Interviewer: The site has a phenylalanine at its heart, on a target that is a putative PBP/GOBP family protein from Cimicomorpha.

The target reads: MAHFKKVICTLTVLFLALVSGYKEELRATMKSCKNGQDVTDAEIEEFMKPLIPKTDEEKCLMACVFKAFNVIDNGHYDPKIALAVASDLMKNEPEKLQKIKNIIDHCGDDVPRKMDNECELASEIMQCVVKYEREVGIA

The starting nanobody reads: EVQLVESGGGLVQAGGSLRLSCAASGSIPSNNIMGWYRQAPGKQRVVVASILTNGNSSYSNSVKGRFTISRDNAKNTVYLQMNSLKPEDTAVYYCWLMLTLVTRYWGQGTQVTVSS

Here is the predicted structure of the unmutated complex.
Amino acid sequence: MAHFKKVICTLTVLFLALVSGYKEELRATMKSCKNGQDVTDAEIEEFMKPLIPKTDEEKCLMACVFKAFNVIDNGHYDPKIALAVASDLMKNEPEKLQKIKNIIDHCGDDVPRKMDNECELASEIMQCVVKYEREVGIA
Amino acid sequence: EVQLVESGGGLVQAGGSLRLSCAASGSIPSNNIMGWYRQAPGKQRVVVASILTNGNSSYSNSVKGRFTISRDNAKNTVYLQMNSLKPEDTAVYYCWLMLTLVTRYWGQGTQVTVSS
Repeated sequence: MAHFKKVICTLTVLFLALVSGYKEELRATMKSCKNGQDVTDAEIEEFMKPLIPKTDEEKCLMACVFKAFNVIDNGHYDPKIALAVASDLMKNEPEKLQKIKNIIDHCGDDVPRKMDNECELASEIMQCVVKYEREVGIA
Repeated sequence: EVQLVESGGGLVQAGGSLRLSCAASGSIPSNNIMGWYRQAPGKQRVVVASILTNGNSSYSNSVKGRFTISRDNAKNTVYLQMNSLKPEDTAVYYCWLMLTLVTRYWGQGTQVTVSS
């Protein structure tokens, strides 16, 4: 339990620092995905954590954001777009970028090629990311 | 490889209306996010409204109920209908298009001036 939480917290802190420059764009996208409902800073921080969504609402919010950024399209996960985003966010941290690239490449192989339920596809992507985050030790 | 062309700004009295338009051209995926930022004199640029390809939209609290964002997907064009304008709405308005979290385009901006 404590080891698992430390690994997740380390990646979460790094990810939050890297995406802070895009916070308002992410807020606007999440608001639109929630049909105009307000999005708090706490919700943005929770969304940016590499966590597996638990409820159908959380899965579908994540899927909506992934679709809006073209990470998911028509039931298909696009790891090339995920890599392009990670490359820009981590352009000044090449060692960490290589570790993230390995996770994205692996999950491009492991995530189902096609899923009609895009909410479940978003959950499958995050399950894979969390699984391999431990193997490459980002932190 | 993506270009944004804005129009519709100008001078209007308080209580009036303006309609901004922005047409995007180039290599644009079918899914994208369009929207408007504004920058008032001496202030930071802030998001005014955004709209997904499916029409779901959001607004800043300062414009909710007065401004309406809409889009024409066939033309890759976004609109901002601005009603009940206030002097506080005076700013340069920027159209933006977002393809991914990190792939963004925006135009040169159009001035909106609301006189009292």

What surrounds that phenylalanine?

Designer: The target's Phe69 belongs to a largely helical surface with Tyr22, Glu25, Ser32 and Asp88. All structures and binding effects here are computed, with nothing measured. Nanobody numbering is simply sequential.

Interviewer: The first round changes the nanobody's CDR3, Leu99 to Glu and Leu101 to Tyr. The predicted consequence?

Designer: Decline, a steep one. Leu99's backbone hydrogen-bonds to the target's Asn70, and Leu101 lies against its Tyr22 and Phe69. The variant has no reliable placement, leaving the cause open.

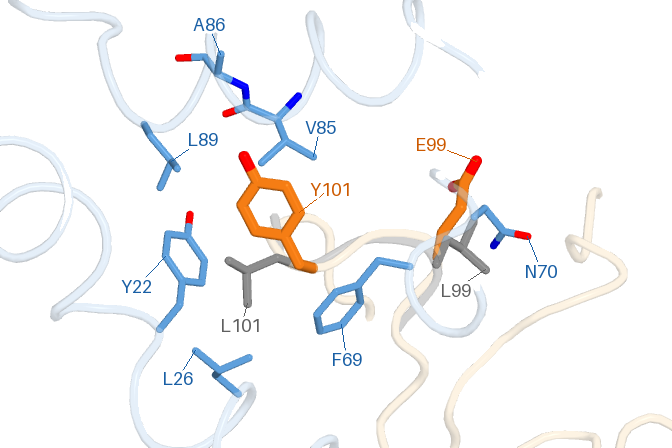
Leu99 to Glu and Leu101 to Tyr, overlaid on the earlier pose, with old side chains gray, new ones orange and target residues including Tyr22, Phe69 and Asn70 blue. Here and below, any dashes link polar atoms that lie close in one sampled model; the discussion ignores those that don't recur across predictions.

Interviewer: How do you rate Leu52 to Trp with Thr100 to Ala?

Designer: Very harmful, the prediction suggests. CDR2's Leu52 rests on the target's Ser32 and Cys33, while Thr100 only grazes the surface. Tryptophan may be too bulky, but no dependable pose emerges.

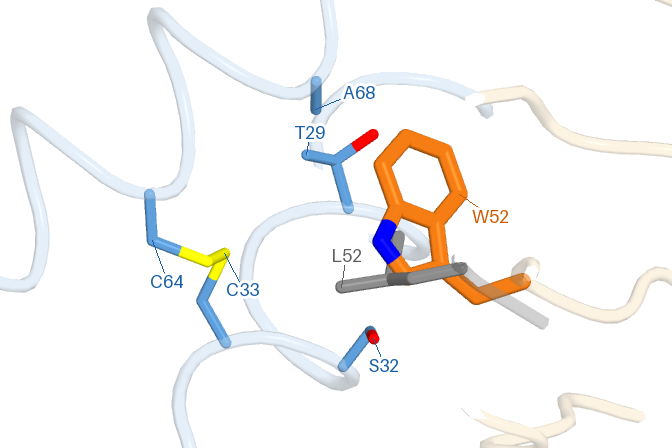
Leu52 to Trp beside the target's Ser32 and Cys33.

Interviewer: Does Ser58 to Thr retain, exceed or fall short of the starting design's binding?

Designer: It is predicted to fall far short. This CDR2 serine hydrogen-bonds to the target's Ser32 and Ala28 backbone. Threonine keeps a hydroxyl yet loses a convincing pose, so perhaps its extra methyl crowds the helix.

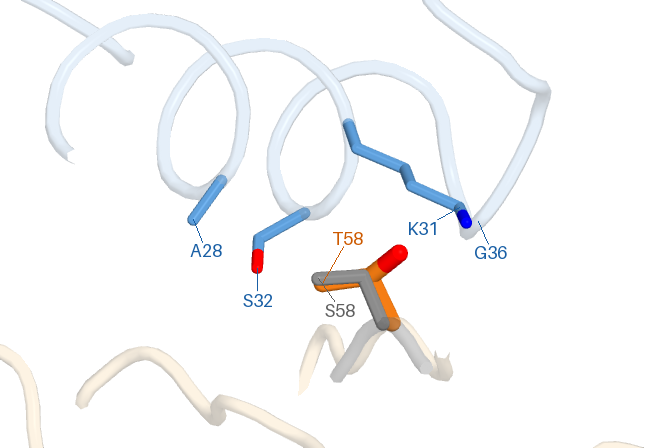
Ser58 to Thr near the target's Ala28, Lys31 and Ser32.

Interviewer: Leu99 to Val with Val102 to Thr?

Designer: Improvement, as modelled, so both carry forward. Val99 keeps the backbone bond to the target's Asn70. Thr102 gives up the target's Val85, which Thr100 now touches, but keeps Tyr22 and Leu89 and adds a hydrogen bond to Asp88. A valine-sized hydroxyl side chain plausibly suits this partly acidic patch, though neither substitution is isolated.

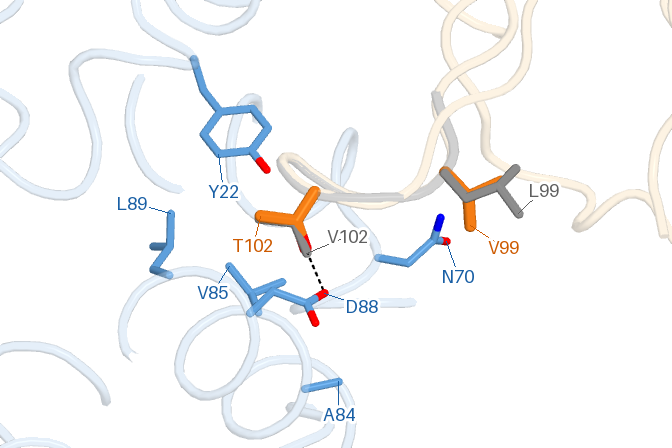
Leu99 to Val and Val102 to Thr with the target's Tyr22, Asn70 and Asp88.

Interviewer: Your rating for Thr100 to Leu?

Designer: Most likely very harmful against the best design so far. Thr100 leans on the target's Val85. Leucine looks chemically compatible, but the model cannot place the variant confidently, possibly for lack of room.

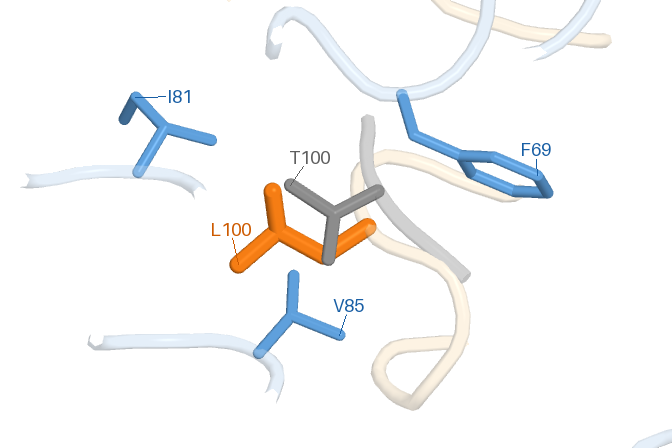
Thr100 to Leu near the target's Phe69, Ile81 and Val85.

Interviewer: Where does Thr100 to Val with Thr102 to Tyr stand?

Designer: Far short in predicted binding. The pair removes both threonines, including the hydroxyl bonded to the target's Asp88. Without a trustworthy pose, I cannot divide the blame.

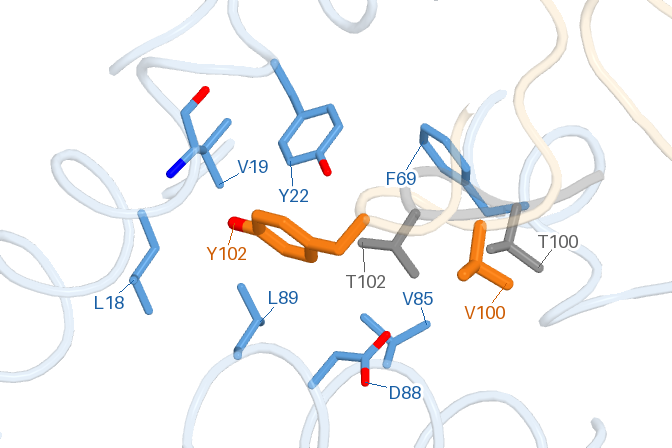
Thr100 to Val and Thr102 to Tyr amid the target's Tyr22, Val85 and Asp88.

Interviewer: A verdict on Leu101 to Phe with Arg104 to Asp?

Designer: Decline, computed to be large. Leu101 nestles against the target's Tyr22, Leu26 and Phe69, and Arg104 forms a salt bridge with its Glu25. Aspartate could repel that acid, although no settled pose shows it.

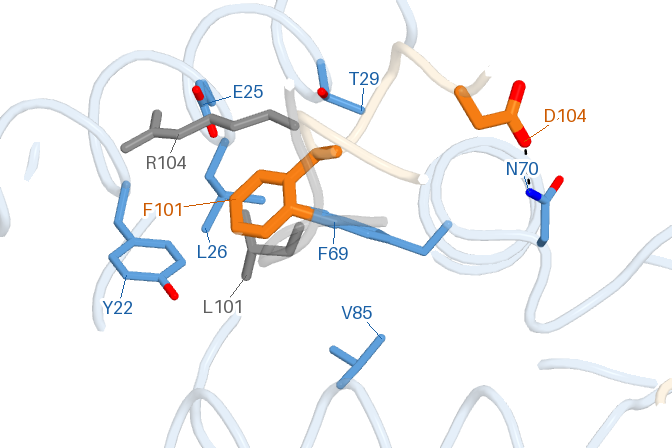
Leu101 to Phe and Arg104 to Asp by the target's Tyr22, Glu25 and Phe69.

Interviewer: How does Leu52 to Phe rate?

Designer: Very harmful, by prediction. The ring keeps the target's Ser32 but trades Cys33 for Thr29 and Ala68. The nanobody's Tyr37 and Ser58 lose hydrogen bonds to the target's Glu25 and Ala28, suggesting that the bulk shifts the whole fit.

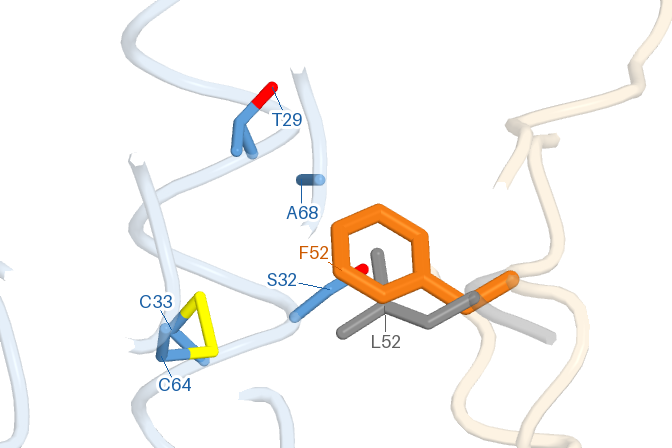
Leu52 to Phe among the target's Thr29, Ser32, Cys33 and Ala68.

Interviewer: Does Thr100 to Ser with Thr102 to Ile match the best design so far?

Designer: Its expected binding falls well short. Ser100 leaves the target's Val85. Ile102 reaches that residue, but loses Tyr22 and cannot hydrogen-bond to Asp88.

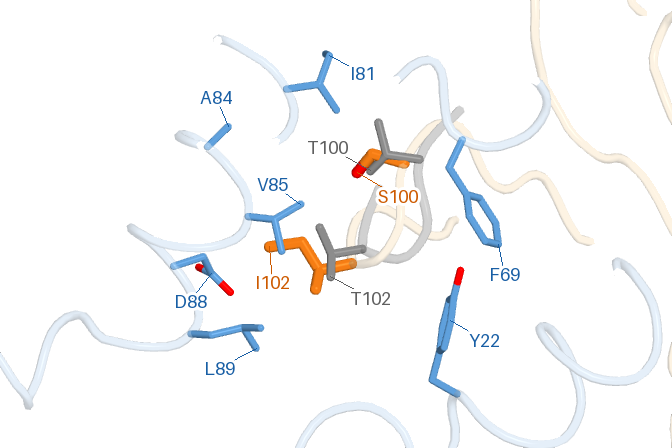
Thr100 to Ser and Thr102 to Ile near the target's Tyr22, Val85 and Asp88.

Interviewer: And the consequence of Thr102 to Ile with Arg104 to Phe?

Designer: A large predicted decline. Ile102 loses the target's Tyr22, Leu89 and the Asp88 hydrogen bond. Phe104 still covers the target's Tyr22 and Glu25, without a salt bridge. Either substitution could contribute.

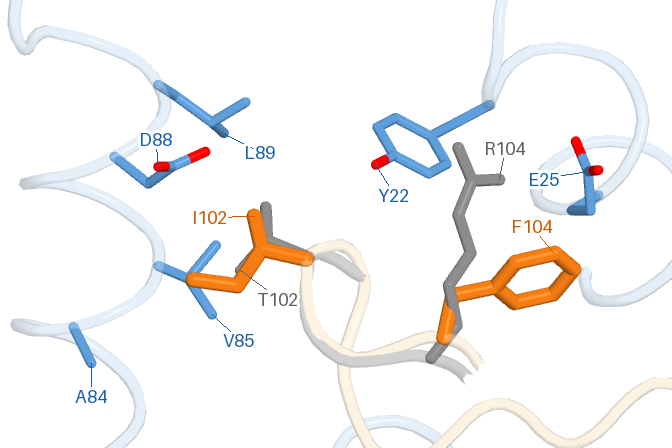
Thr102 to Ile and Arg104 to Phe with the target's Tyr22, Glu25 and Asp88.

Interviewer: Rate Ile33 to Leu with Ser58 to Ala.

Designer: Beneficial, the model indicates, and both are kept. In CDR1, Leu33 holds the target's Thr29 and exchanges Ala68 and Phe69 for Ala28. Ala58 sheds serine's hydrogen bonds but still touches the target's Lys31. The nanobody's Asn31 gains a bond to the target's Asn70, while Tyr37 loses its own. The pair may seat better along the helix, but the contacts don't clearly explain the gain.

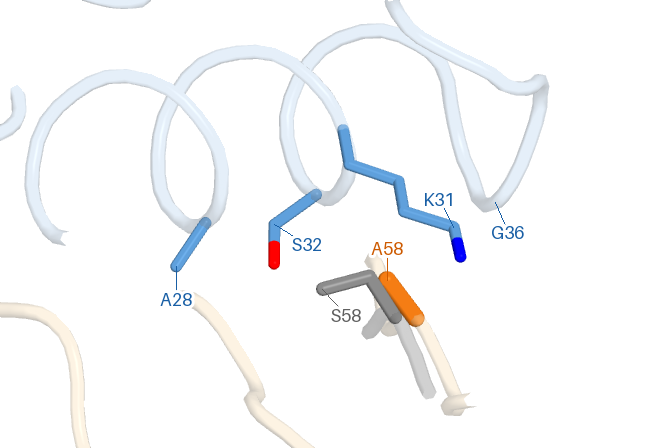
Ser58 to Ala beside the target's Ala28, Lys31 and Ser32.

Interviewer: Does Tyr59 to Ala with Thr100 to Ser retain, exceed or fall short?

Designer: It roughly retains predicted binding, and is not adopted. Position 59 binds the target's Lys31 through its backbone, which alanine preserves. Ser100 merely brushes the target's Phe69 and Val85, so threonine's packing there seems dispensable.

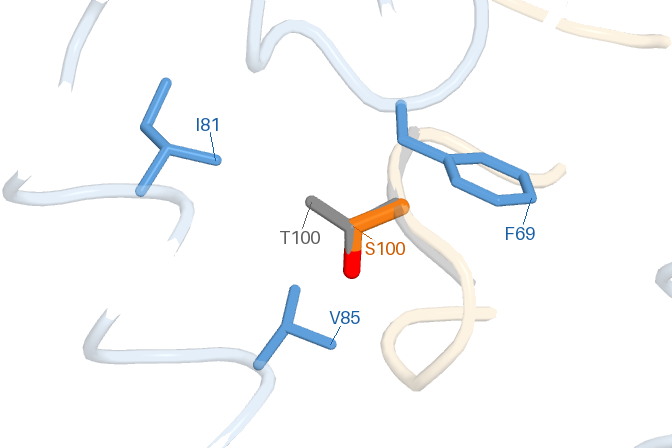
Thr100 to Ser near the target's Phe69, Ile81 and Val85.

Interviewer: The effect of Arg104 to Leu?

Designer: None to speak of in the prediction, so arginine stays. Leucine still touches the target's Glu25 without the salt bridge, and the nanobody's Tyr37 regains its hydrogen bond to that acid, perhaps compensating.

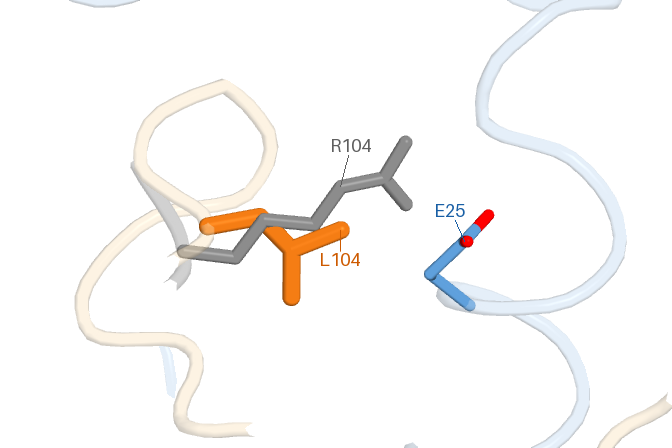
Arg104 to Leu next to the target's Glu25.

Interviewer: How do you rate Met98 to Gln?

Designer: Beneficial, most likely, and it carries forward. Like methionine, this CDR3 glutamine lies against the target's Glu25 and Phe69. Tyr37's bond to Glu25 returns, and the nanobody's Trp96 and Leu101 reach the target's Ala28 and Val85, though Thr100 loses Val85. A polar side chain of similar length may be more comfortable beside an acid.

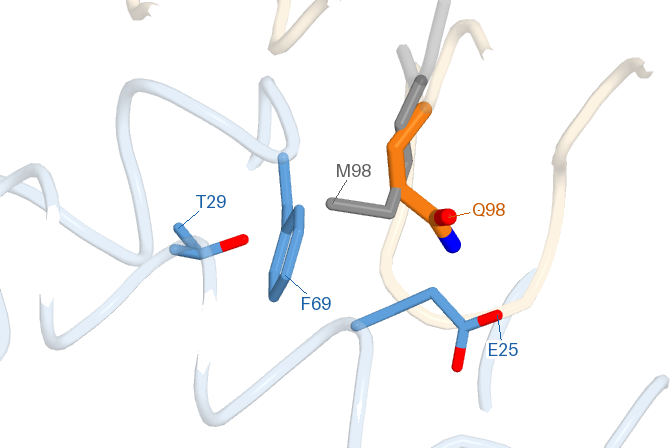
Met98 to Gln among the target's Glu25, Thr29 and Phe69.

Interviewer: How does Thr102 to Tyr with Thr103 to Tyr compare?

Designer: It falls far short in modelled binding. Tyr102 loses the target's Leu89 and the Asp88 hydrogen bond, and Tyr103 finds no lasting partner. The nanobody's Trp96 and Gln98 both leave the target's Glu25, as though the rings displace the loop.

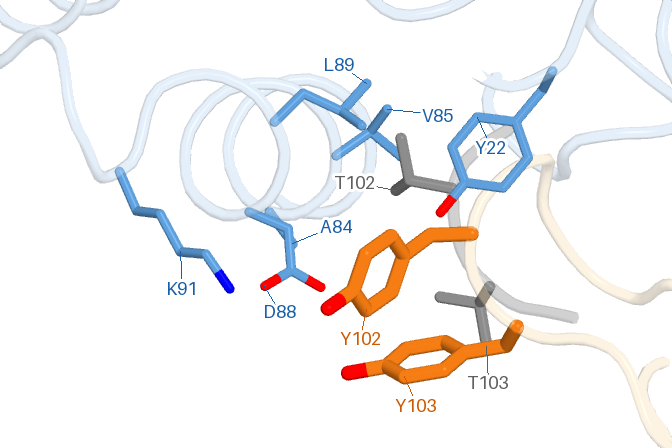
Thr102 to Tyr and Thr103 to Tyr near the target's Tyr22, Asp88 and Leu89.

Interviewer: A verdict on Leu52 to Phe with Thr100 to Ser?

Designer: Decline, predicted to be severe, with no credible pose. Thr100 hardly meets the target now, whereas Leu52 sits on its Ser32 and Cys33. Given the earlier rounds, phenylalanine is the likelier cause.

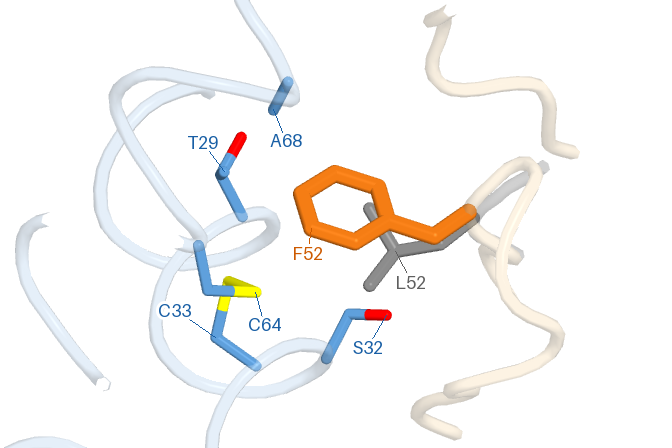
Leu52 to Phe by the target's Ser32, Cys33 and Ala68.

Interviewer: Your rating for Tyr59 to Phe with Val99 to Thr?

Designer: Neutral, most likely, so neither is adopted. Both positions keep their backbone bonds, to the target's Lys31 and Asn70 respectively, which probably explains the tolerance.

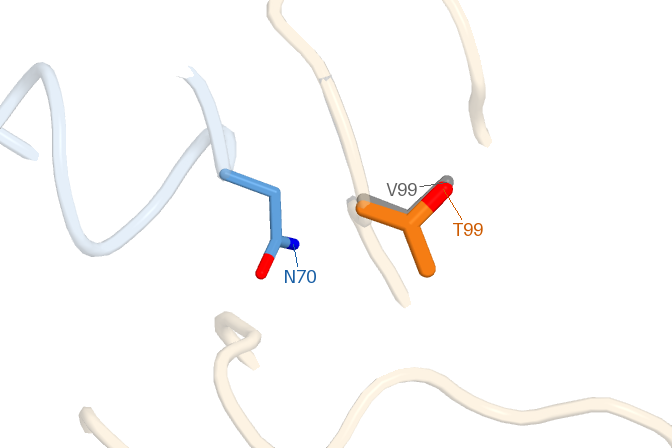
Val99 to Thr beside the target's Asn70.

Interviewer: Which design comes out best overall?

Designer: The one combining Ile33 to Leu, Ser58 to Ala, Met98 to Gln, Leu99 to Val and Val102 to Thr. Its interface is confidently modelled, and its predicted binding is far better than the start's.

It reads: EVQLVESGGGLVQAGGSLRLSCAASGSIPSNNLMGWYRQAPGKQRVVVASILTNGNSAYSNSVKGRFTISRDNAKNTVYLQMNSLKPEDTAVYYCWLQVTLTTRYWGQGTQVTVSS

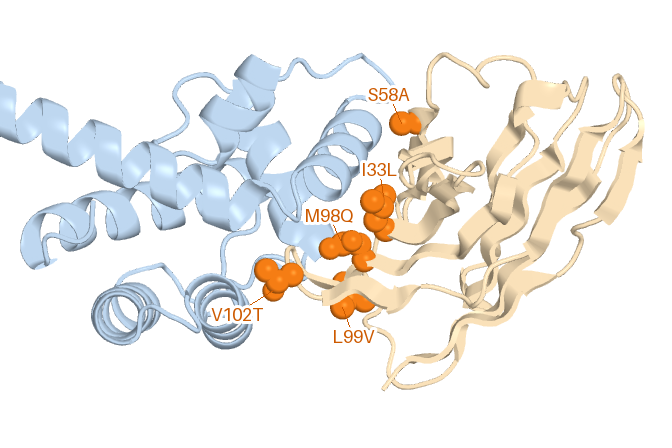
The final complex, with the target pale blue, the nanobody pale orange and the substituted side chains as orange spheres.

Interviewer: What does this target want from a binder?

Designer: The predictions favor compact side chains matched to a mixed surface. In CDR3, that means Gln98 between the target's Glu25 and Phe69, Leu101 against its Tyr22 and Phe69, and Thr102 bonded to its Asp88. Along the target's helix from Ala28 to Cys33, they favor leucines at nanobody positions 33 and 52 and a small residue at 58.

Nanobody positions 59 and 99 contribute backbone bonds and tolerate some variation, while 104 accepts arginine or leucine. The predictions disfavor aromatics at 52, threonine at 58 and leucine at 100. Larger residues at 101 or 102 and acids at 99 or 104 also look risky, though each appears only alongside another substitution.